Side-chain substitutions in a nanobody designed against a bacterial anti-sigma factor antagonist

The target is a bacterial anti-sigma factor antagonist, or possibly one domain of it. The site is a mostly helical surface where nonpolar side chains lie among polar and charged ones. Target and binder are modeled together, so every structure and binding outcome here is a prediction, not a measurement.

Target sequence: MEHETREVGPVSVVSLRGEVDLEHSPVARDVLLRCVRAGRHLAVDLSGVSYIDSSGIASLVEAFQESRKRGTRFSLAAVSPTAMRVFELARLDRVFTIHDRLEDALADGA

Starting nanobody sequence: DVQLQESGGGLVQAGGSLRLSCAASGSISSLLVIGWWRQAPGKEREFVARIIGALLTELADSVKGRFTISIDSAENTLALQMNRLKPEDTAVYYCFAVKDDEYWGQGTQVTVSS

Computed backbone of the complex, before any changes:
């Protein structure tokens, strides 16, 4: 799994690439929490995610919960078709704000 | 494949309490979602409560403040504590999980007498 973080105004954009699974979710968790704990709004670009399981979802959930505690915005963007099937099966669209395109997340303020 | 078995259903008077349990064949912490749905006679199955990624709890508005959902990691069981039960809570309660597919238990009857 590869990751990149960039700052767009008050929003941190974290792009994840590859498999977000048991092996890689600790890194994803740490990267996401670092942004949220710094008081930044967070948009997670999932366009490069080829696989995600319960460990990956737990990392997203943890960052989401921390964002709610801090009053910052948290959204997902450009979710790959494979990852989207997981979100739909688990009805996670009721939990997360999901934008079709990253620029939509940035326009919304994350 | 995930196998789910509910227990703890029964007859209780309005205002009473029951605790439902659900045993899972695999590790509950590895599931995307685990939770409870219910179906009253003549009605569609409706959401009650769930835990997402073993971390985030959600409850239906109709049960907030009365029901509590929890995981016992040591026993590998899901619990639903139901307090201040009402006749409208009468239903078959199903344990529900998501991993690679949806999995359902056979259900346990809860009957709340007025």
């Amino acid at each position: 799994m590869e990751h990149e973080t960039r700052e767009v105004g008050p929003v941190s954009v974290v792009s994840l690439r590859g498999e977000v699974d048991l092996e890689h979710s600790p890194v994803a968790r740490d990267v996401l929490l670092r942004c949220v704990r710094a008081g930044r709004h967070l948009a997670v670009d999932l366009s490069g995610v080829s696989y995600i399981d319960s460990s990956g979802i737990a990392s997203l959930v943890e960052a989401f919960q921390e964002s709610r505690k801090r009053g910052t915005r948290f959204s997902l963007a450009a979710v790959s078709p494979t990852a989207m099937r997981v979100f739909e099966l688990a009805r996670l669209d009721r939990v997360f704000t999901i934008h079709d395109r990253l620029e939509d997340a940035l326009a919304d303020g994350a | 494949d995930v196998q789910l078995q509910e227990s703890g259903g029964g007859l209780v008077q309005a205002g009473g309490s029951l605790r439902l349990s659900c045993a899972a064949s695999g590790s509950i912490s590895s599931l995307l979602v685990i939770g409870w749905w219910r179906q009253a006679p003549g009605k569609e199955r409706e959401f009650v409560a769930r835990i997402i990624g073993a971390l985030l709890t959600e409850l239906a508005d109709s049960v907030k403040g009365r029901f509590t959902i929890s995981i016992d990691s040591a026993e590998n069981t899901l619990a639903l504590q139901m307090n201040r039960l009402k006749p409208e809570d009468t239903a078959v309660y199903y344990c529900f999980a998501v991993k690679d597919d949806e999995y359902w238990g056979q259900g346990t009857q809860v009957t709340v007498s007025s």

Residues are numbered sequentially along each chain, without an antibody numbering scheme. In the starting design, CDR1 places Leu32 against target Ser54, Ile57 and Val86, and Val33 against target Ala90, while the Ser30 backbone hydrogen-bonds to target Ser54. In CDR2, Arg50 hydrogen-bonds to the backbone of target Ala90 and Arg91, and Ile52, Leu55 and Leu56 lie against the helices. Val98 of CDR3 covers target Leu89 and Ala90. Each trial is compared with the baseline, the best design up to that point.

The first trial puts valine in place of Leu56 in CDR2, and is predicted to impair binding. Leucine reaches target Gln65 and Val95, whereas valine sits against Ala58, Val61 and Glu62. Other contacts shift too: binder Trp37 meets target Arg91 and the binder Thr57 backbone bonds to target Gln65, but the Ser30 hydrogen bond disappears and Ile52 trades target Leu92 for Val61. The shorter, branched side chain appears unable to hold the original arrangement.

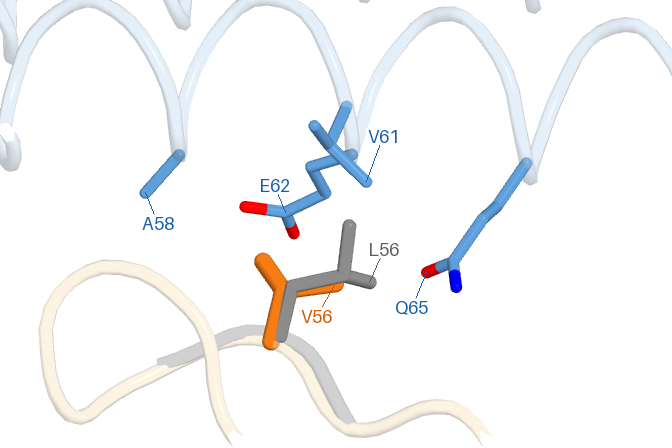
Valine in place of Leu56 near target Ala58, Val61, Glu62 and Gln65, with the old binder laid onto the new pose, the old side chain gray, the new one orange and target residues blue. Only one of the repeated predictions is pictured each time, with dashes for its possible hydrogen bonds; the description keeps to bonds found in a majority of the models.

The second trial combines asparagine in place of Ser29 in CDR1 with alanine in place of Asp101 in CDR3, and ranks about level with the baseline. Before and after, these positions only graze target Ser54 and Leu89, respectively, which may explain their tolerance. Neither substitution is kept.

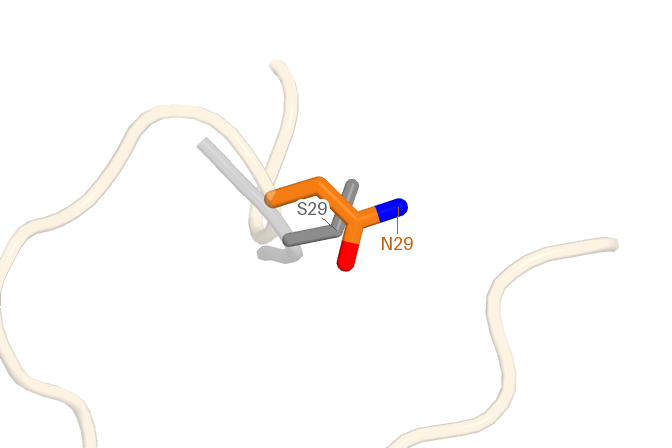
Asparagine in place of Ser29, with no target residue near enough to draw.

With valine in place of Leu55 in CDR2 and methionine in place of Glu102 in CDR3, the third trial gives a large predicted loss. The variant cannot be placed reliably on the target. Leu55 had rested on target Ala58 and Val61, while Glu102 was peripheral, so the shortened leucine is the likelier cause, though it is not tested alone.

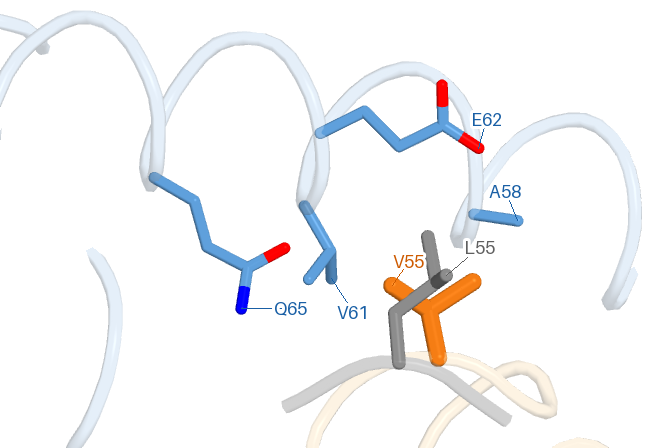
Valine in place of Leu55, with target Ala58, Val61, Glu62 and Gln65.

Arginine in place of Glu58 in CDR2, the fourth trial, ranks far lower. No dependable complex emerges, although the glutamate only brushed target Val95. The charge reversal may be unfavorable at a site that already carries several arginines, including Arg94 next to that valine.

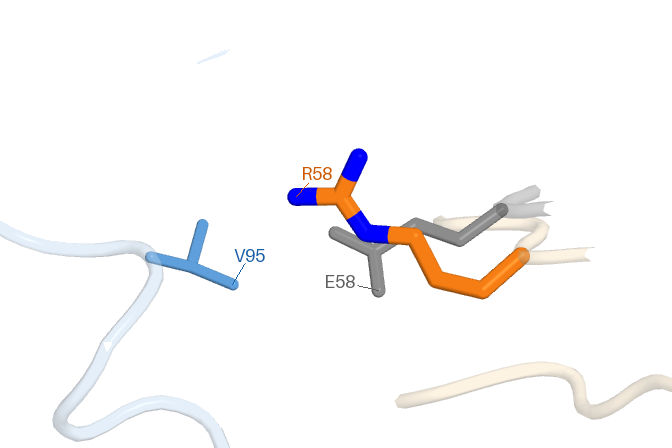
Arginine in place of Glu58, with target Val95.

The fifth trial puts phenylalanine in place of Leu32 in CDR1 and asparagine in place of Gly53 in CDR2, and is expected to be a much weaker binder. Its position on the target is uncertain. Leu32 had fitted against target Ser54, Ile57 and Val86, and Gly53 lay just within reach of target Ala58. Both replacements add bulk, and either could crowd the helix.

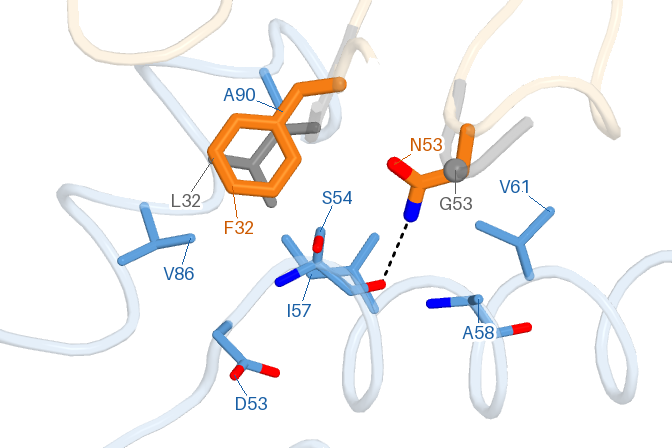
Phenylalanine in place of Leu32 and asparagine in place of Gly53, with target Asp53, Ser54, Ile57, Ala58, Val61, Val86 and Ala90.

Serine in place of Leu56 and isoleucine in place of Asp101 put the sixth trial far behind in the prediction. Again the model settles on no reliable arrangement. A small polar serine is unlikely to replace leucine's contact with target Gln65 and Val95, consistent with the valine result, but the isoleucine may also contribute.

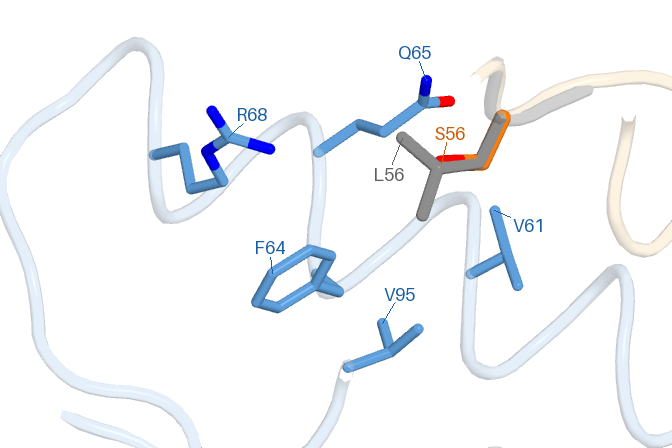
Serine in place of Leu56, laid onto the earlier design's pose, with target Val61, Phe64, Gln65, Arg68 and Val95.

The seventh trial, with alanine in place of Gly53 and methionine in place of Leu56, is predicted to improve binding. The alanine methyl group meets target Ile57 and Ala58, where glycine offered almost nothing. Methionine retains target Gln65 and Val95 and adds Val61 and Phe64, suggesting that a long, flexible nonpolar chain suits this patch. The credit cannot be divided, and both substitutions enter the baseline.

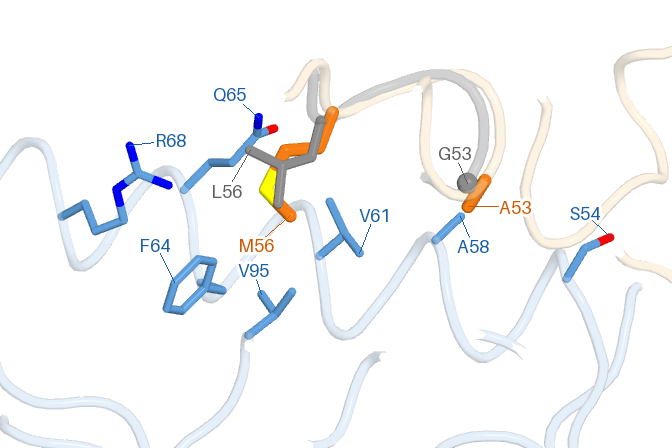
Methionine in place of Leu56 and alanine in place of Gly53, with target Ser54, Ala58, Val61, Phe64, Gln65, Arg68 and Val95.

In the eighth trial, phenylalanine in place of Leu31 in CDR1 and glycine in place of Ala53 bring a predicted loss. Residue 31 stays marginal to target Ser54, while glycine gives up the close fit with target Ile57 and Ala58. This supports a role for the alanine methyl group, although an effect of the phenylalanine is not excluded.

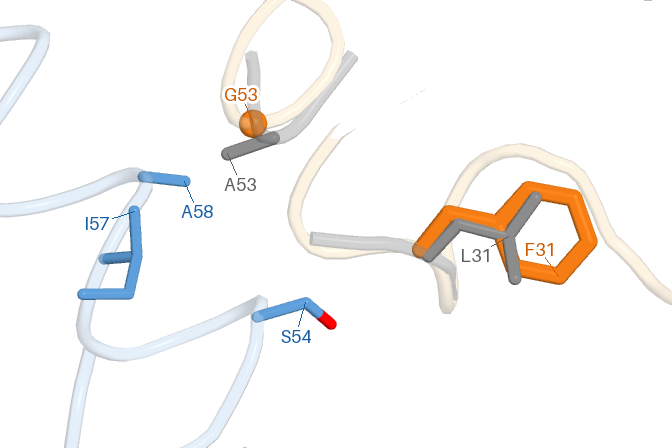
Glycine in place of Ala53 and phenylalanine in place of Leu31, with target Ser54, Ile57 and Ala58.

The ninth trial pairs isoleucine in place of Glu58 with tyrosine in place of Asp101, and ranks far below the baseline. Isoleucine gets no better purchase on target Val95, tyrosine finds no lasting partner, and binder Arg50 loses its hydrogen bond to the target Ala90 backbone. Removing two negative charges may be costly opposite this arginine-rich surface. Since alanine was tolerated at position 101, the charge at 58 may matter more.

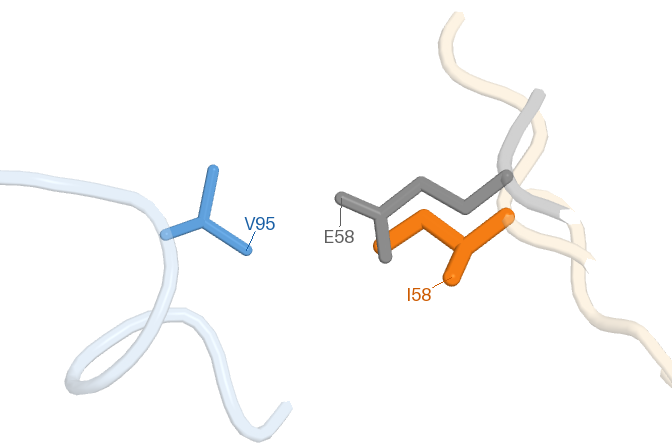
Isoleucine in place of Glu58, with target Val95.

A large predicted loss follows in the tenth trial, from asparagine in place of Ile52 in CDR2. Isoleucine had lain against target Leu92, and the variant has no well-defined placement. A polar amide is probably a poor match for these nonpolar surroundings.

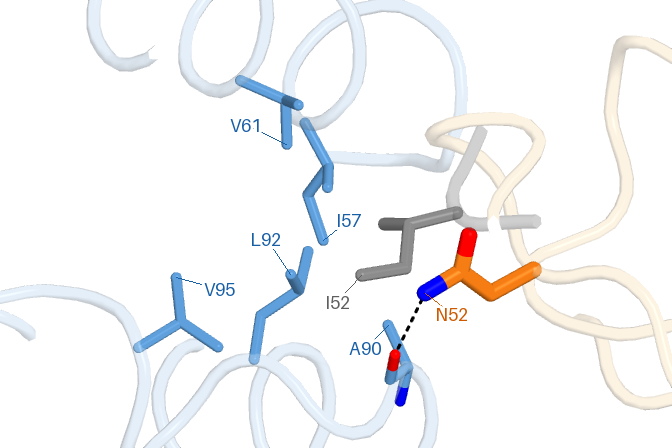
Asparagine in place of Ile52, with target Ile57, Val61, Ala90, Leu92 and Val95.

Histidine in place of Ser29 and isoleucine in place of Val33, both in CDR1, leave the prediction essentially unchanged in the eleventh trial. Residue 29 remains at the fringe of target Ser54, and isoleucine covers target Ala90 as valine does, with no new partner for its extra carbon. The baseline stays as it is.

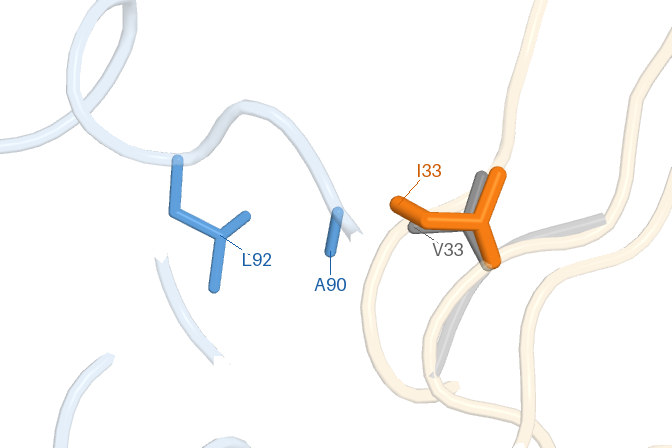
Isoleucine in place of Val33, with target Ala90 and Leu92.

The twelfth trial, phenylalanine in place of Ile52, comes out far behind in the prediction. The modeled complex is unreliable, as it was with asparagine. Nonpolar character alone thus seems insufficient beside target Leu92, where the space may suit isoleucine's shape but not an aromatic ring.

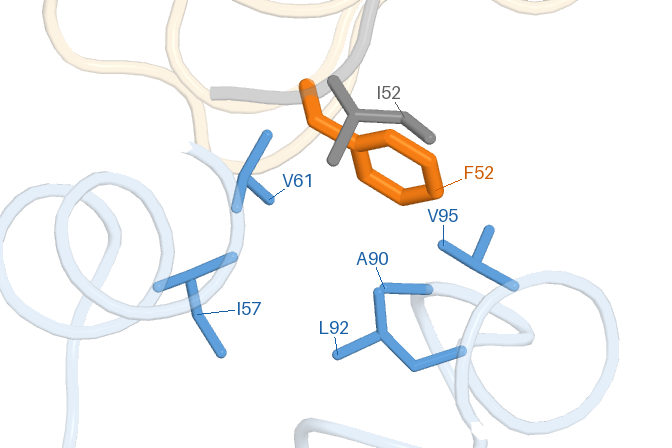
Phenylalanine in place of Ile52, with target Ile57, Val61, Ala90, Leu92 and Val95.

Leucine in place of both Val33 and Val98, the thirteenth trial, is predicted to impair binding severely. Residue 33 still touches target Ala90, and residue 98 still touches Leu89 and Ala90, so the contacts do not explain the result. Both valines branch next to the backbone, as does the isoleucine tolerated at 33, and that shape may matter.

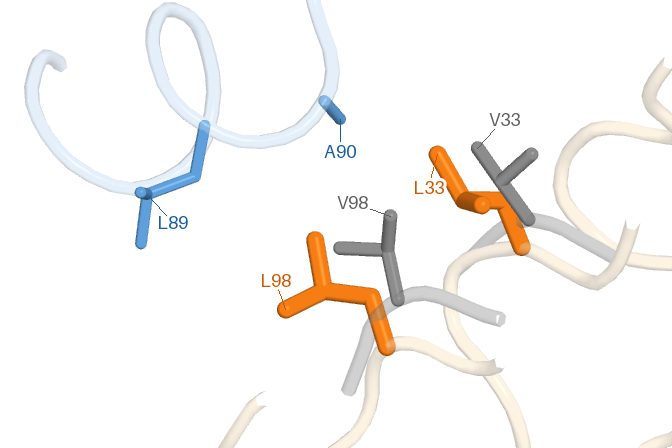
Leucine in place of Val98 and Val33, with target Leu89 and Ala90.

In the fourteenth trial, proline in place of Thr57 in CDR2 ranks higher. Neither residue holds a steady contact with the target, and the only new interaction is a distant hydrogen bond from the binder Ser29 backbone to target Ser54. Proline restricts backbone motion and may steady the segment carrying Leu55 and Met56, though the contacts do not establish this. It joins the baseline.

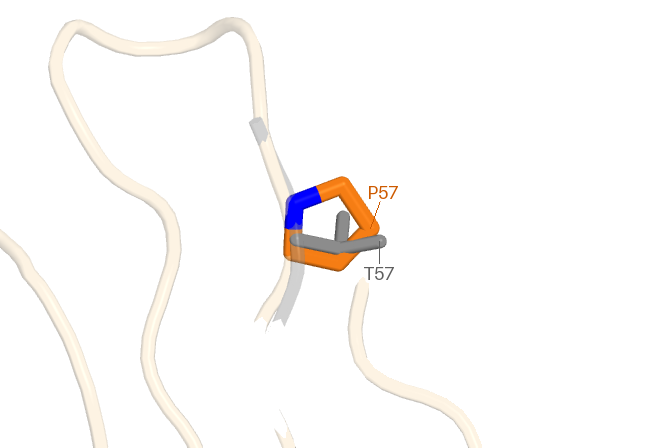
Proline in place of Thr57, with no target residue near enough to draw.

The fifteenth trial has leucine in place of Lys99 in CDR3, and is expected to be a weaker binder. Both side chains only skim target Leu89, so the added nonpolar surface gains no real partner. The contacts give no reason for the loss.

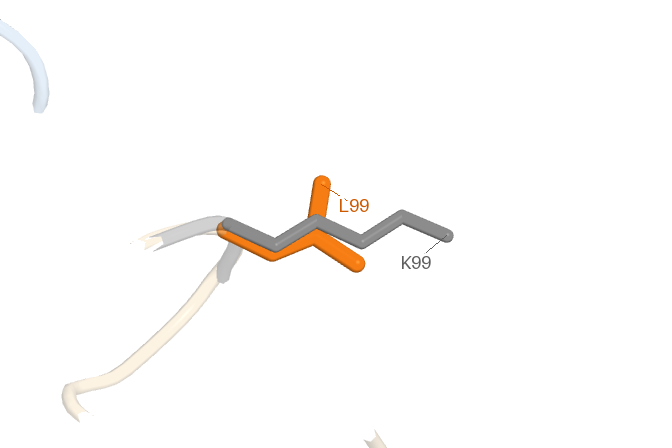
Leucine in place of Lys99, with no target residue near enough to draw.

Isoleucine in place of Leu32 and aspartate in place of Glu58 give a predicted gain in the sixteenth trial. Isoleucine keeps target Ser54, Ile57 and Val86, and exchanges Ala90 for Asp53. Aspartate forms a salt bridge with target Arg94, suggesting that the shorter acid positions its charge better. Elsewhere, binder Phe47 meets target Arg94, binder Asp101 pairs with target Arg85, and Ile52 moves from target Leu92 to Val95. Neither substitution is tested alone, and both are kept.

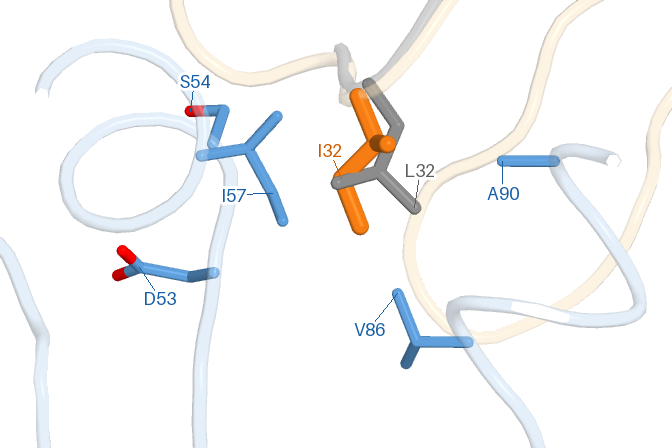
Isoleucine in place of Leu32, with target Asp53, Ser54, Ile57, Val86 and Ala90.

This design, carrying Ile32, Ala53, Met56, Pro57 and Asp58, is the best overall. It ranks far higher than the starting nanobody, and its interface is predicted with confidence.

Final nanobody sequence: DVQLQESGGGLVQAGGSLRLSCAASGSISSLIVIGWWRQAPGKEREFVARIIAALMPDLADSVKGRFTISIDSAENTLALQMNRLKPEDTAVYYCFAVKDDEYWGQGTQVTVSS

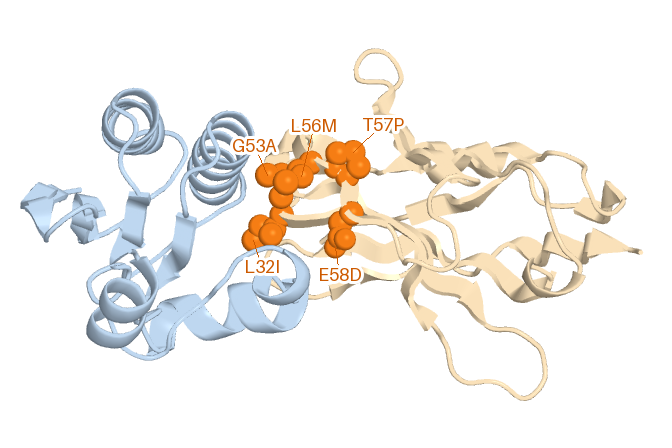
The whole final complex, with the target pale blue, the binder pale orange and side chains that differ from the start as orange spheres.

For this target, the predictions favor closely fitted aliphatic side chains bordered by acids. Binder Ile32 and a small Ala53 lie around target Ile57, Ile52 meets target Val95, and Leu55 and a long Met56 follow the helix around target Val61. Valine or isoleucine at 33 and valine at 98 cover target Ala90. Binder Arg50 bonds to the backbone of target Ala90 and Arg91, despite lying near the like-charged Arg94. Aspartates at 58 and 101 pair with target Arg94 and Arg85, and proline is favored at 57 without touching the target.

The predictions disfavor asparagine or phenylalanine at 52, a shorter side chain at 56, arginine at 58 and leucine at 99. Evidence from paired substitutions also argues, less firmly, against added bulk at 32, anything larger than alanine at 53, valine at 55, a nonpolar residue at 58, bulky residues at 101, and leucines at 33 and 98 together.